# Mutating a nanobody against holo-[acyl-carrier-protein] synthase

The starting design is a nanobody modelled against holo-[acyl-carrier-protein] synthase from Bacteroidota, possibly just one domain of it.

Target sequence: MIIGIGCDIVDHKISESLEWDSKPHTINRILSDEEMMLYDSHKTLNFIAGRFAAKEAILKCLGTGMQDGISLRQIQILKSEDGNPIVQLMGQAKQISDNMGVDAWHLSISHCASYSIAFAIAEKK

Starting nanobody: QVQLQESGGGLVQAGGSLRLSCAVSGITFSGKTYYWYRQAPGKQRELVAIINNDDSTGYADSAKGRFTISRDNTKNTVYLQMDNLKPEDTAVYYCNARRRNGEYWGQGTQVTVSS

Backbone model:
Amino acid sequence: MIIGIGCDIVDHKISESLEWDSKPHTINRILSDEEMMLYDSHKTLNFIAGRFAAKEAILKCLGTGMQDGISLRQIQILKSEDGNPIVQLMGQAKQISDNMGVDAWHLSISHCASYSIAFAIAEKK
Amino acid sequence: QVQLQESGGGLVQAGGSLRLSCAVSGITFSGKTYYWYRQAPGKQRELVAIINNDDSTGYADSAKGRFTISRDNTKNTVYLQMDNLKPEDTAVYYCNARRRNGEYWGQGTQVTVSS
């Protein structure tokens, strides 16, 4: 049973003007420590923009905007053995997801030259 | 039936080196992403190194310049070469693989670095 669907688009011009890929404070508000290690292997703006789009799509699945106590670092996007994105929620984000009965996450991220897009599905099996 | 088995840990003096091995069975080995984690007594498990499916690598700040992750596709093995070891590197080291619906962990190998 699908509990929620979310998508988000990030314009690379906006992320470039905000210098997401060069400002440590900005990167650390978006990426968890484990995601930083993935980023270090492929330091591209697409990585950061794609993760931001994915985290926003996941928040939309949960039916919330940003709340006190929720940070983008709590929505961790790791790699499966085949390189596919894997959603791992922490802290308040995990608690909200569990309270809604979500037991599976599906995520796809895609890029073109100008944009990154993410689709997320929250599923209760 | 996926199995990860670490080896190569032990006792070493500060400044020394060890090579950890993670033998992988029950899945196709080539072209996969593998992780090395460690956990010191009383601390949370932390990610130390990544080898991606395209062979690119990433390291924790505490490991950069001293640790090297690699693989040998003919032996289905992931390695962690650890050089210039420090007492703070003392931990149980685990290798890890992820699927969309689960994780696989080895049993861990103890690394102890004496001053």
């Amino acid at each position: 049973m699908i509990i929620g669907i979310g998508c988000d688009i990030v314009d690379h011009k906006i992320s470039e003007s905000l210098e997401w890929d060069s400002k440590p404070h900005t990167i650390n508000r978006i990426l968890s420590d484990e995601e930083m290690m993935l980023y270090d292997s492929h330091k591209t703006l697409n990585f950061i923009a794609g993760r931001f789009a994915a985290k926003e799509a996941i928040l939309k699945c949960l039916g919330t905007g940003m709340q006190d106590g929720i940070s983008l670092r709590q929505i961790q996007i790791l790699k499966s053995e085949d390189g596919n994105p894997i959603v791992q929620l922490m802290g308040q984000a995990k608690q909200i997801s569990d309270n809604m009965g979500v037991d599976a996450w599906h995520l796809s991220i895609s890029h073109c030259a100008s944009y990154s897009i993410a689709f997320a599905i929250a599923e209760k099996k | 039936q996926v199995q990860l088995q670490e080896s190569g840990g032990g006792l070493v003096q500060a400044g020394g080196s060890l090579r950890l091995s993670c033998a992988v069975s029950g899945i196709t080995f080539s072209g996969k992403t593998y992780y090395w984690y460690r956990q010191a007594p009383g601390k949370q498990r932390e990610l130390v190194a990544i080898i991606n499916n395209d062979d690119s690598t990433g390291y924790a700040d505490s490991a950069k310049g001293r640790f090297t992750i690699s693989r040998d596709n003919t032996k289905n093995t992931v390695y962690l070469q650890m050089d210039n070891l420090k007492p703070e590197d003392t931990a149980v080291y685990y290798c890890n693989a992820r699927r969309r619906n689960g994780e696989y962990w080895g049993q861990g190998t103890q690394v102890t670095v004496s001053s």

Numbering runs sequentially along each chain, not by an antibody scheme. The nanobody's CDR1 and CDR3 loops gather around the target's Glu81, beside a strand carrying Lys79. CDR2 and the framework cover a helical patch running from the target's Glu34 to His42.

All structures and outcomes here are computed, not measured. Each round mutates the template, meaning the best nanobody so far, and is compared with it.

## Round 1: Thr33 to Val, Asn53 to Glu

Thr33 packs on the target's Glu81, with a backbone hydrogen bond, while Asn53 grazes its Lys79. What do valine and glutamate do?

Predicted affinity is higher, and this becomes the template. Val33 keeps the Glu81 contacts and also packs on Lys79, while Glu53 forms a salt bridge to that lysine. Both may help, one meeting its hydrocarbon stem and the other its charge.

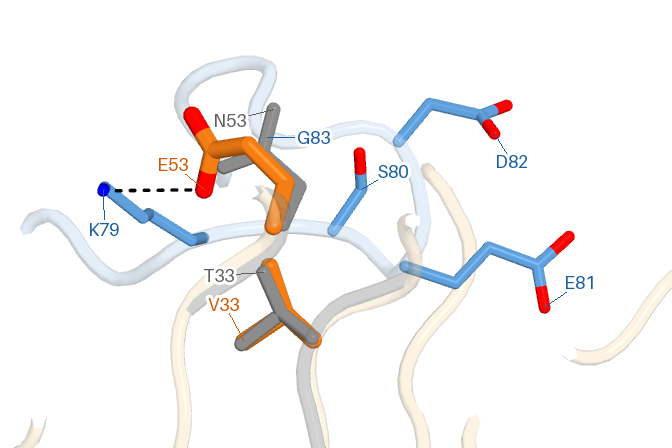
Thr33 to Val and Asn53 to Glu near the target's Lys79 and Glu81, with old side chains gray, new ones orange and target residues blue. Dashes in these pictures mark polar contacts in a single prediction; the text counts only contacts that most of the models share.

## Round 2: Ser56 to Ile, Gly58 to Arg

Ser56 hydrogen-bonds to the target's His42, and Gly58 brushes its Met37 and Ser41. How do larger side chains fare?

The calculation strongly disfavors them and finds no reliable pose. Isoleucine lacks serine's hydroxyl, and arginine may crowd the helix.

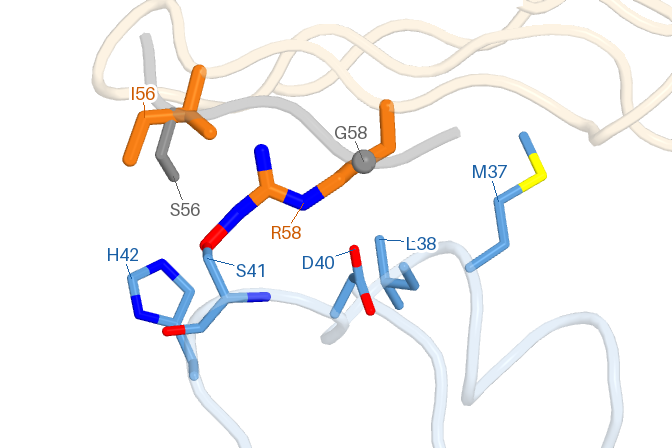
Ser56 to Ile and Gly58 to Arg by the target's Met37, Ser41 and His42.

## Round 3: Thr57 to Asp, Arg98 to Gly

Thr57 skims the target's Ser41, and Arg98 pairs backbones with its Glu81. What follows from these mutations?

A large predicted loss follows, with the binding position uncertain. Glycine may loosen CDR3, though Asp57 could also contribute.

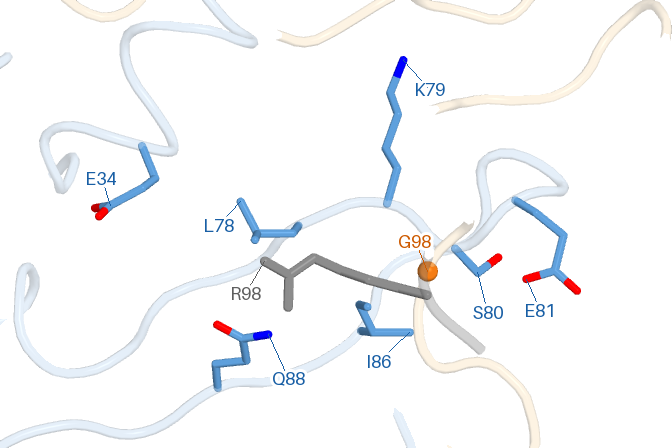
Arg98 to Gly near the target's Leu78 and Glu81.

## Round 4: Glu103 to Arg

Glu103 only just reaches the target's Gln88. What does reversing its charge do?

Predicted affinity is far lower, and no convincing complex emerges. So faint a contact does not explain this; repulsion from other CDR3 arginines is one possibility.

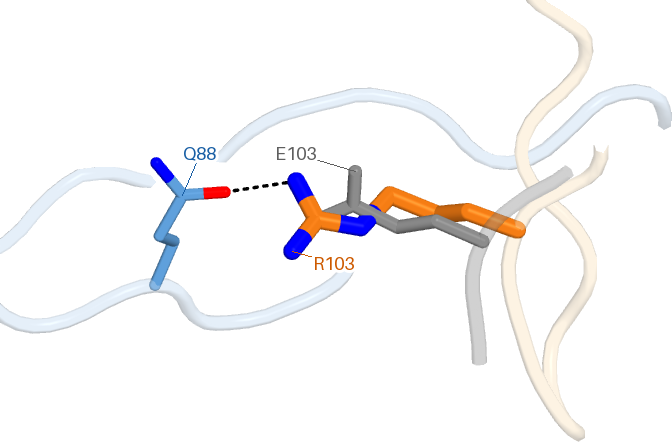
Glu103 to Arg beside the target's Gln88.

## Round 5: Lys32 to Arg, Gly58 to Ser, Asn101 to Thr

Lys32 packs on the target's Glu81 and forms a salt bridge with its Asp82. Gly58 brushes the helix, and Asn101 grazes the target's Lys125. How does the interface respond?

The modelled interaction gets stronger, so all three carry forward. Arg32 retains only the packing, and Thr101 has no steady contact. Ser58 hydrogen-bonds to the target's Met37 backbone, a plausible but unisolated source of the gain.

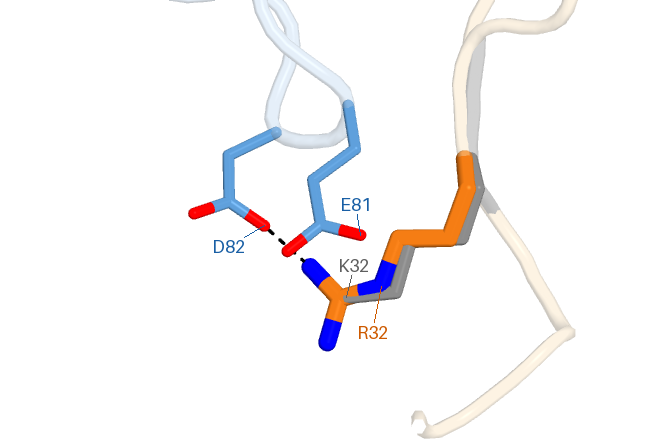
Lys32 to Arg by the target's Glu81 and Asp82.

## Round 6: Ile27 to Ser

Ile27 makes marginal contact with the target's Glu81. What changes with a small, polar residue?

The calculation favors it, and Ser27 joins the template. Its contact is just as marginal, leaving the gain unexplained.

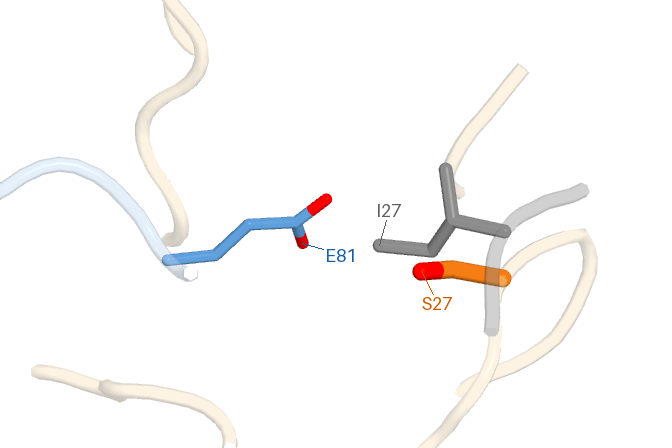
Ile27 to Ser near the target's Glu81.

## Round 7: Arg32 to Tyr, Tyr59 to Val, Arg99 to Phe

Both arginines pack on the target's Glu81. Arg99 forms a salt bridge with it, as Arg32 now does with the target's Asp82. Tyr59 skims the target's Met37. What happens with neutral replacements?

The modelled interaction gets much weaker. Both new rings pack on Glu81, but the salt bridges vanish, as does Val33's packing there. Val59 still skims Met37. Removing both charges from this acidic loop may be costly.

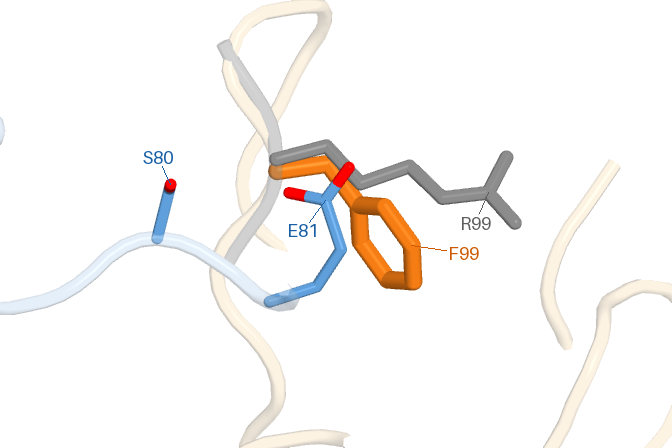
Arg99 to Phe by the target's Ser80 and Glu81.

## Round 8: Ser27 to Tyr, Arg32 to Ile, Arg98 to Met

Ser27 grazes the target's Glu81, Arg32 engages its Glu81 and Asp82, and Arg98 adds packing on its Leu78 to the backbone bond. How do more hydrophobic residues compare?

Predicted affinity is much lower. Tyr27 stays peripheral and Ile32 loses the salt bridge, although Met98 extends its packing to the target's Ile86 and Gln88. Extra packing apparently cannot offset the other changes.

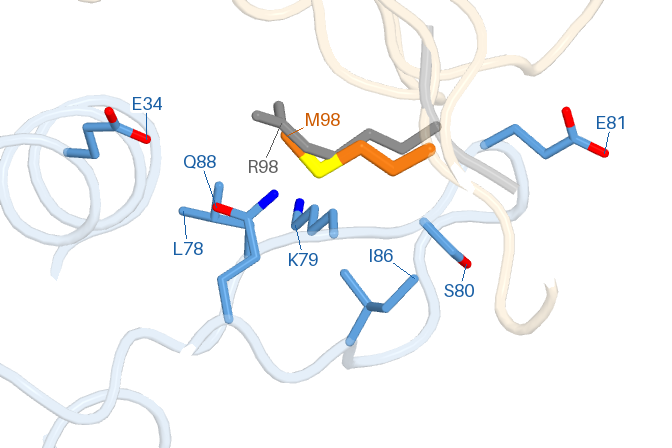
Arg98 to Met among the target's Leu78, Ile86 and Gln88.

## Round 9: Arg32 to His, Tyr35 to Pro, Asp54 to Gln

Arg32 pairs with the target's Asp82, while Tyr35 hydrogen-bonds to its Lys79 backbone and Asp54 to its His42. What is the combined effect?

It is a steep predicted loss, without a dependable pose. Proline cannot supply tyrosine's hydrogen bond and may distort the nanobody's strand.

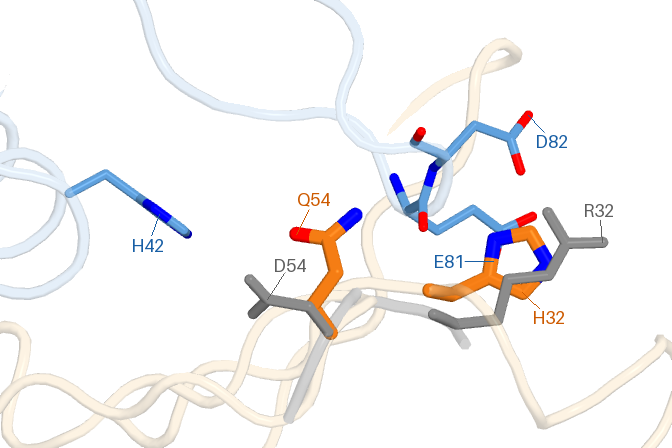
Arg32 to His and Asp54 to Gln, laid onto the template's pose, near the target's His42 and Asp82.

## Round 10: Tyr35 to Asp, Ser58 to Asn

Tyr35 bonds to the target's Lys79 backbone, while Ser58 bonds to and packs on its Met37. How do other polar residues perform?

They are heavily disfavored by the calculation, and the placement becomes uncertain. Aspartate probably lacks tyrosine's reach, and asparagine may fit the helix poorly.

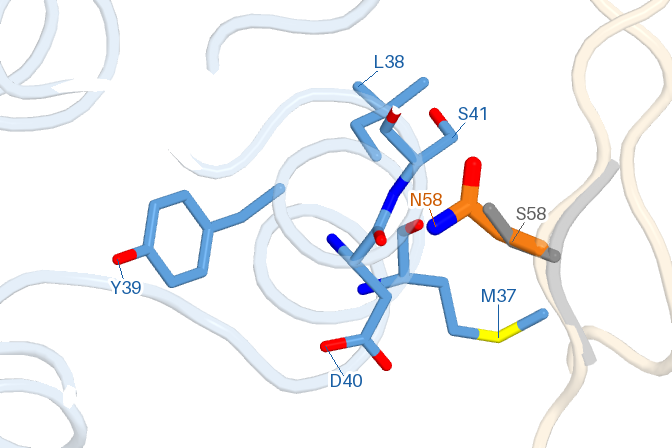
Ser58 to Asn, laid onto the template's pose, by the target's Met37 and Ser41.

## Round 11: Val33 to Ile, Asp54 to Glu, Arg98 to Met

Val33 packs on the target's Lys79 and Glu81, Asp54 bonds to its His42, and Arg98 contacts its Leu78 and Glu81. What do these mutations bring?

Predicted affinity is far lower, with no trustworthy pose. Lengthening positions 33 and 54 may disturb a close fit, and Met98 again removes a charge.

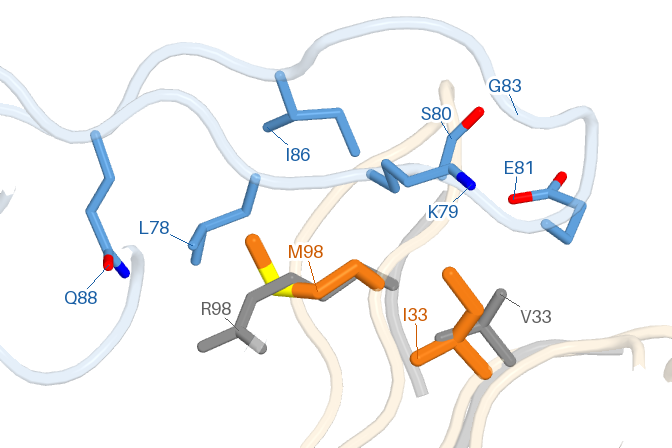
Arg98 to Met and Val33 to Ile around the target's Leu78, Lys79 and Glu81.

## Round 12: Ser27 to Gly, Tyr35 to Ile, Tyr59 to Phe

Ser27 and Tyr59 lightly touch the target's Glu81 and Met37 respectively, and Tyr35 bonds to its Lys79 backbone. Do their hydroxyls matter?

The modelled interaction gets far weaker and has no settled arrangement. Replacing Tyr35 is the common thread with rounds 9 and 10, though it is never tested alone.

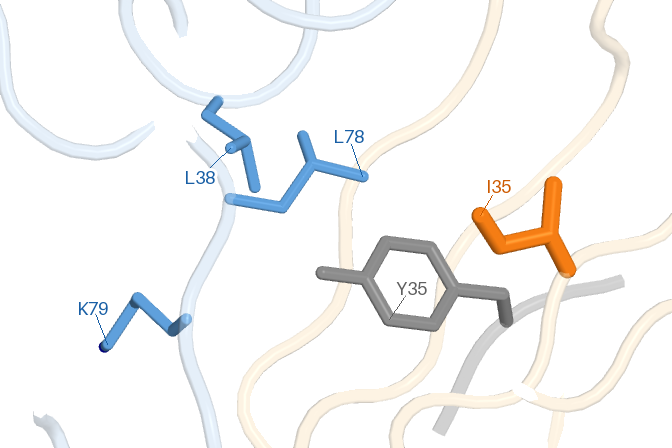
Tyr35 to Ile near the target's Leu38 and Lys79.

## Round 13: Gly31 to Thr, Ser58 to Met, Arg99 to Tyr

Gly31 brushes the target's Glu81, Arg99 forms a salt bridge with it, and Ser58 bonds to the target's Met37. Where does this combination lead?

It leads to a large predicted loss and no reliable pose. Tyr99 lacks the positive charge, and Met58 may be too bulky.

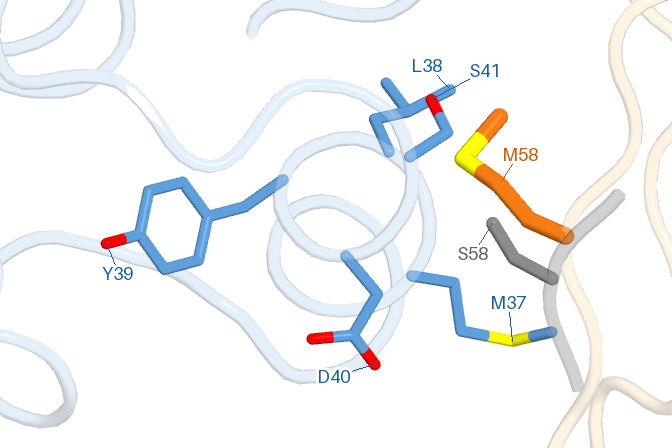
Ser58 to Met by the target's Met37 and Ser41.

## Round 14: Ser56 to Leu, Ala97 to Ser, Arg98 to Glu

Ser56 bonds to the target's His42, Ala97 skims its Glu81, and Arg98 contacts its Leu78 and Glu81. How is this trio judged?

The calculation strongly disfavors it and cannot place the nanobody with confidence. Glu98 may repel the acidic loop, while Leu56 gives up a hydroxyl.

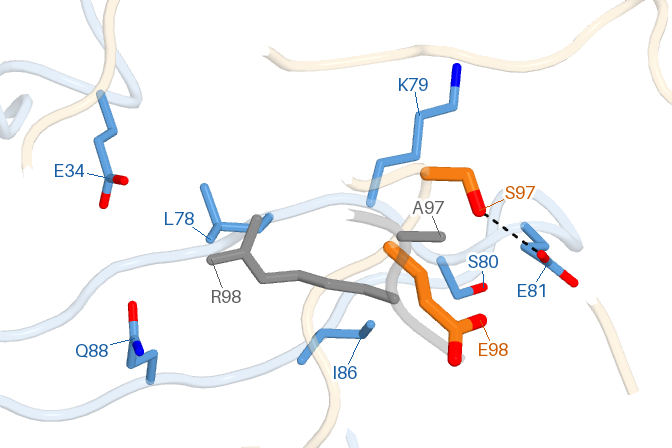
Arg98 to Glu and Ala97 to Ser near the target's Leu78 and Glu81.

## Round 15: Val33 to Thr, Glu53 to Asn, Ser58 to Gly

Val33 and Glu53 engage the target's Lys79, and Ser58 its Met37. What does restoring the starting residues do?

Predicted affinity is much lower. The packing and salt bridge on Lys79 disappear, as does the grip on Met37, suggesting that these contacts matter collectively.

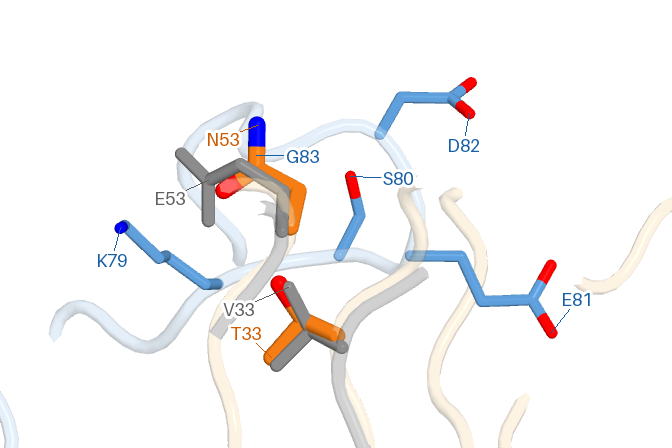
Val33 to Thr and Glu53 to Asn by the target's Lys79 and Glu81.

## Round 16: Arg32 to Gly, Ser58 to Thr, Tyr59 to Val

Arg32 engages the target's Glu81 and Asp82, Ser58 bonds to its Met37, and Tyr59 skims that methionine. How does this set compare?

It gives a predicted gain and becomes the template. Gly32 and Val59 hardly touch the target, and Thr58 packs on Met37 without the hydrogen bond. Elsewhere, the nanobody's Tyr34 now packs on Glu81, and Arg98 packs on the target's Ile86 and hydrogen-bonds to its Gln88. Glycine may let the loops resettle; the Asp82 salt bridge appears dispensable.

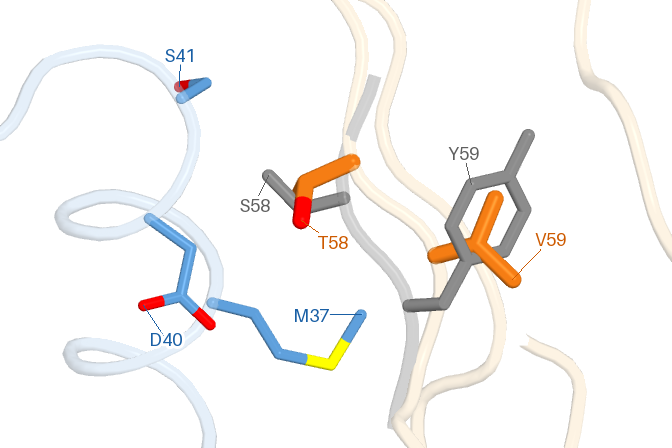
Ser58 to Thr and Tyr59 to Val by the target's Met37 and Ser41.

## Round 17: Tyr34 to Arg

The nanobody's Tyr34 packs on and hydrogen-bonds to the target's Glu81. What does a positive charge do here?

Predicted affinity is essentially unchanged, so tyrosine stays. Arg34 packs on Glu81 and forms a salt bridge, and small contacts appear nearby. However, Ser27 loses a hydrogen bond it has been making to Glu81, and Arg98 releases the target's Ile86 and Gln88. The changes seem to cancel.

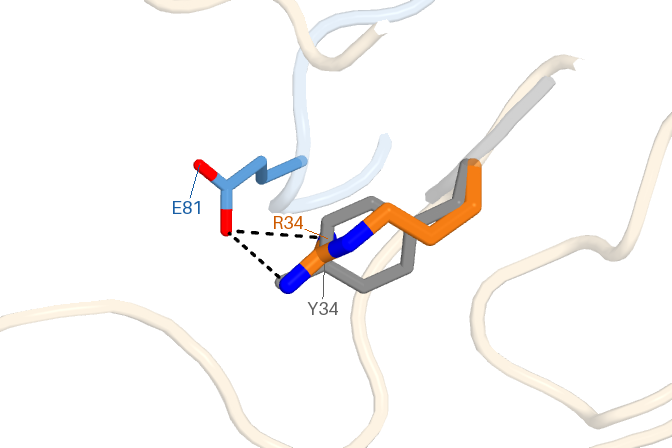
Tyr34 to Arg beside the target's Glu81.

## Round 18: Tyr34 to Trp, Val59 to Ala, Arg99 to Gln

Tyr34 and Arg99 both hold the target's Glu81, while Val59 grazes its Met37. What comes of replacing them?

The modelled interaction gets much weaker, with no dependable pose. Gln99 cannot form a salt bridge, and tryptophan may fit awkwardly.

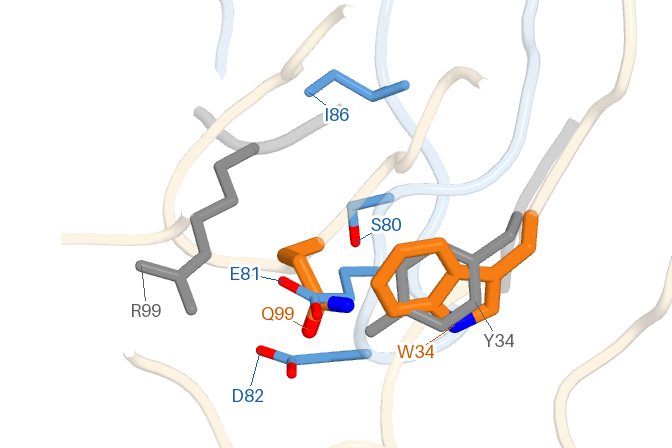
Arg99 to Gln and Tyr34 to Trp, laid onto the template's pose, around the target's Glu81.

## Round 19: Gly32 to Lys, Ser56 to Tyr

Gly32 brushes the target's Glu81, and Ser56 now only skims its Ser41 and His42. What do bigger side chains do?

The result is a large predicted loss. Lys32 regains its original contacts, Tyr56 packs on Ser41 and His42, and Arg99 adds packing on Glu81. Yet Ser27 and Tyr34 lose their hold on Glu81, which may outweigh these additions.

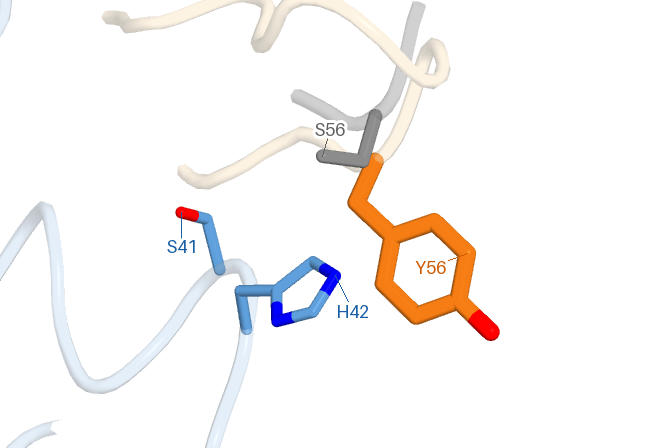
Ser56 to Tyr by the target's Ser41 and His42.

## What this target wants from a binder

The best design comes from round 16, with a confidently modelled interface and far higher predicted affinity than the start.

Final nanobody: QVQLQESGGGLVQAGGSLRLSCAVSGSTFSGGVYYWYRQAPGKQRELVAIINEDDSTTVADSAKGRFTISRDNTKNTVYLQMDNLKPEDTAVYYCNARRRTGEYWGQGTQVTVSS

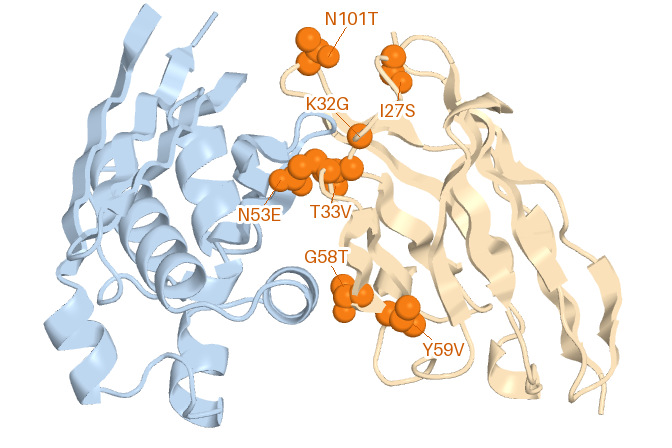
The whole final complex, target pale blue and nanobody pale orange, with side chains that differ from the start as orange spheres.

The predictions favor surrounding the target's Glu81 with hydrogen bonds from Ser27 and Tyr34, backbone pairing from Val33 and Arg98, and a positive charge from Arg99. Arg98 also spans the target's Leu78, Ile86 and Gln88. The target's Lys79 suits a compact hydrophobe at 33, an acid at 53, and hydrogen bonds from Tyr35 and Asn52.

On the helical patch, the predictions favor small serine or threonine at 58. The nanobody's Tyr37, Leu47, Ile50 and Ala60, never varied, pack across the target's Glu34, Met37 and Leu38.

The calculation disfavors arginine at 103, and every variant that replaces Tyr35, Asp54, Arg98 or Arg99 or enlarges Ser56, although those mutations always come with others. Above all, the predictions favor preserving the network around Glu81 over adding contacts at its expense.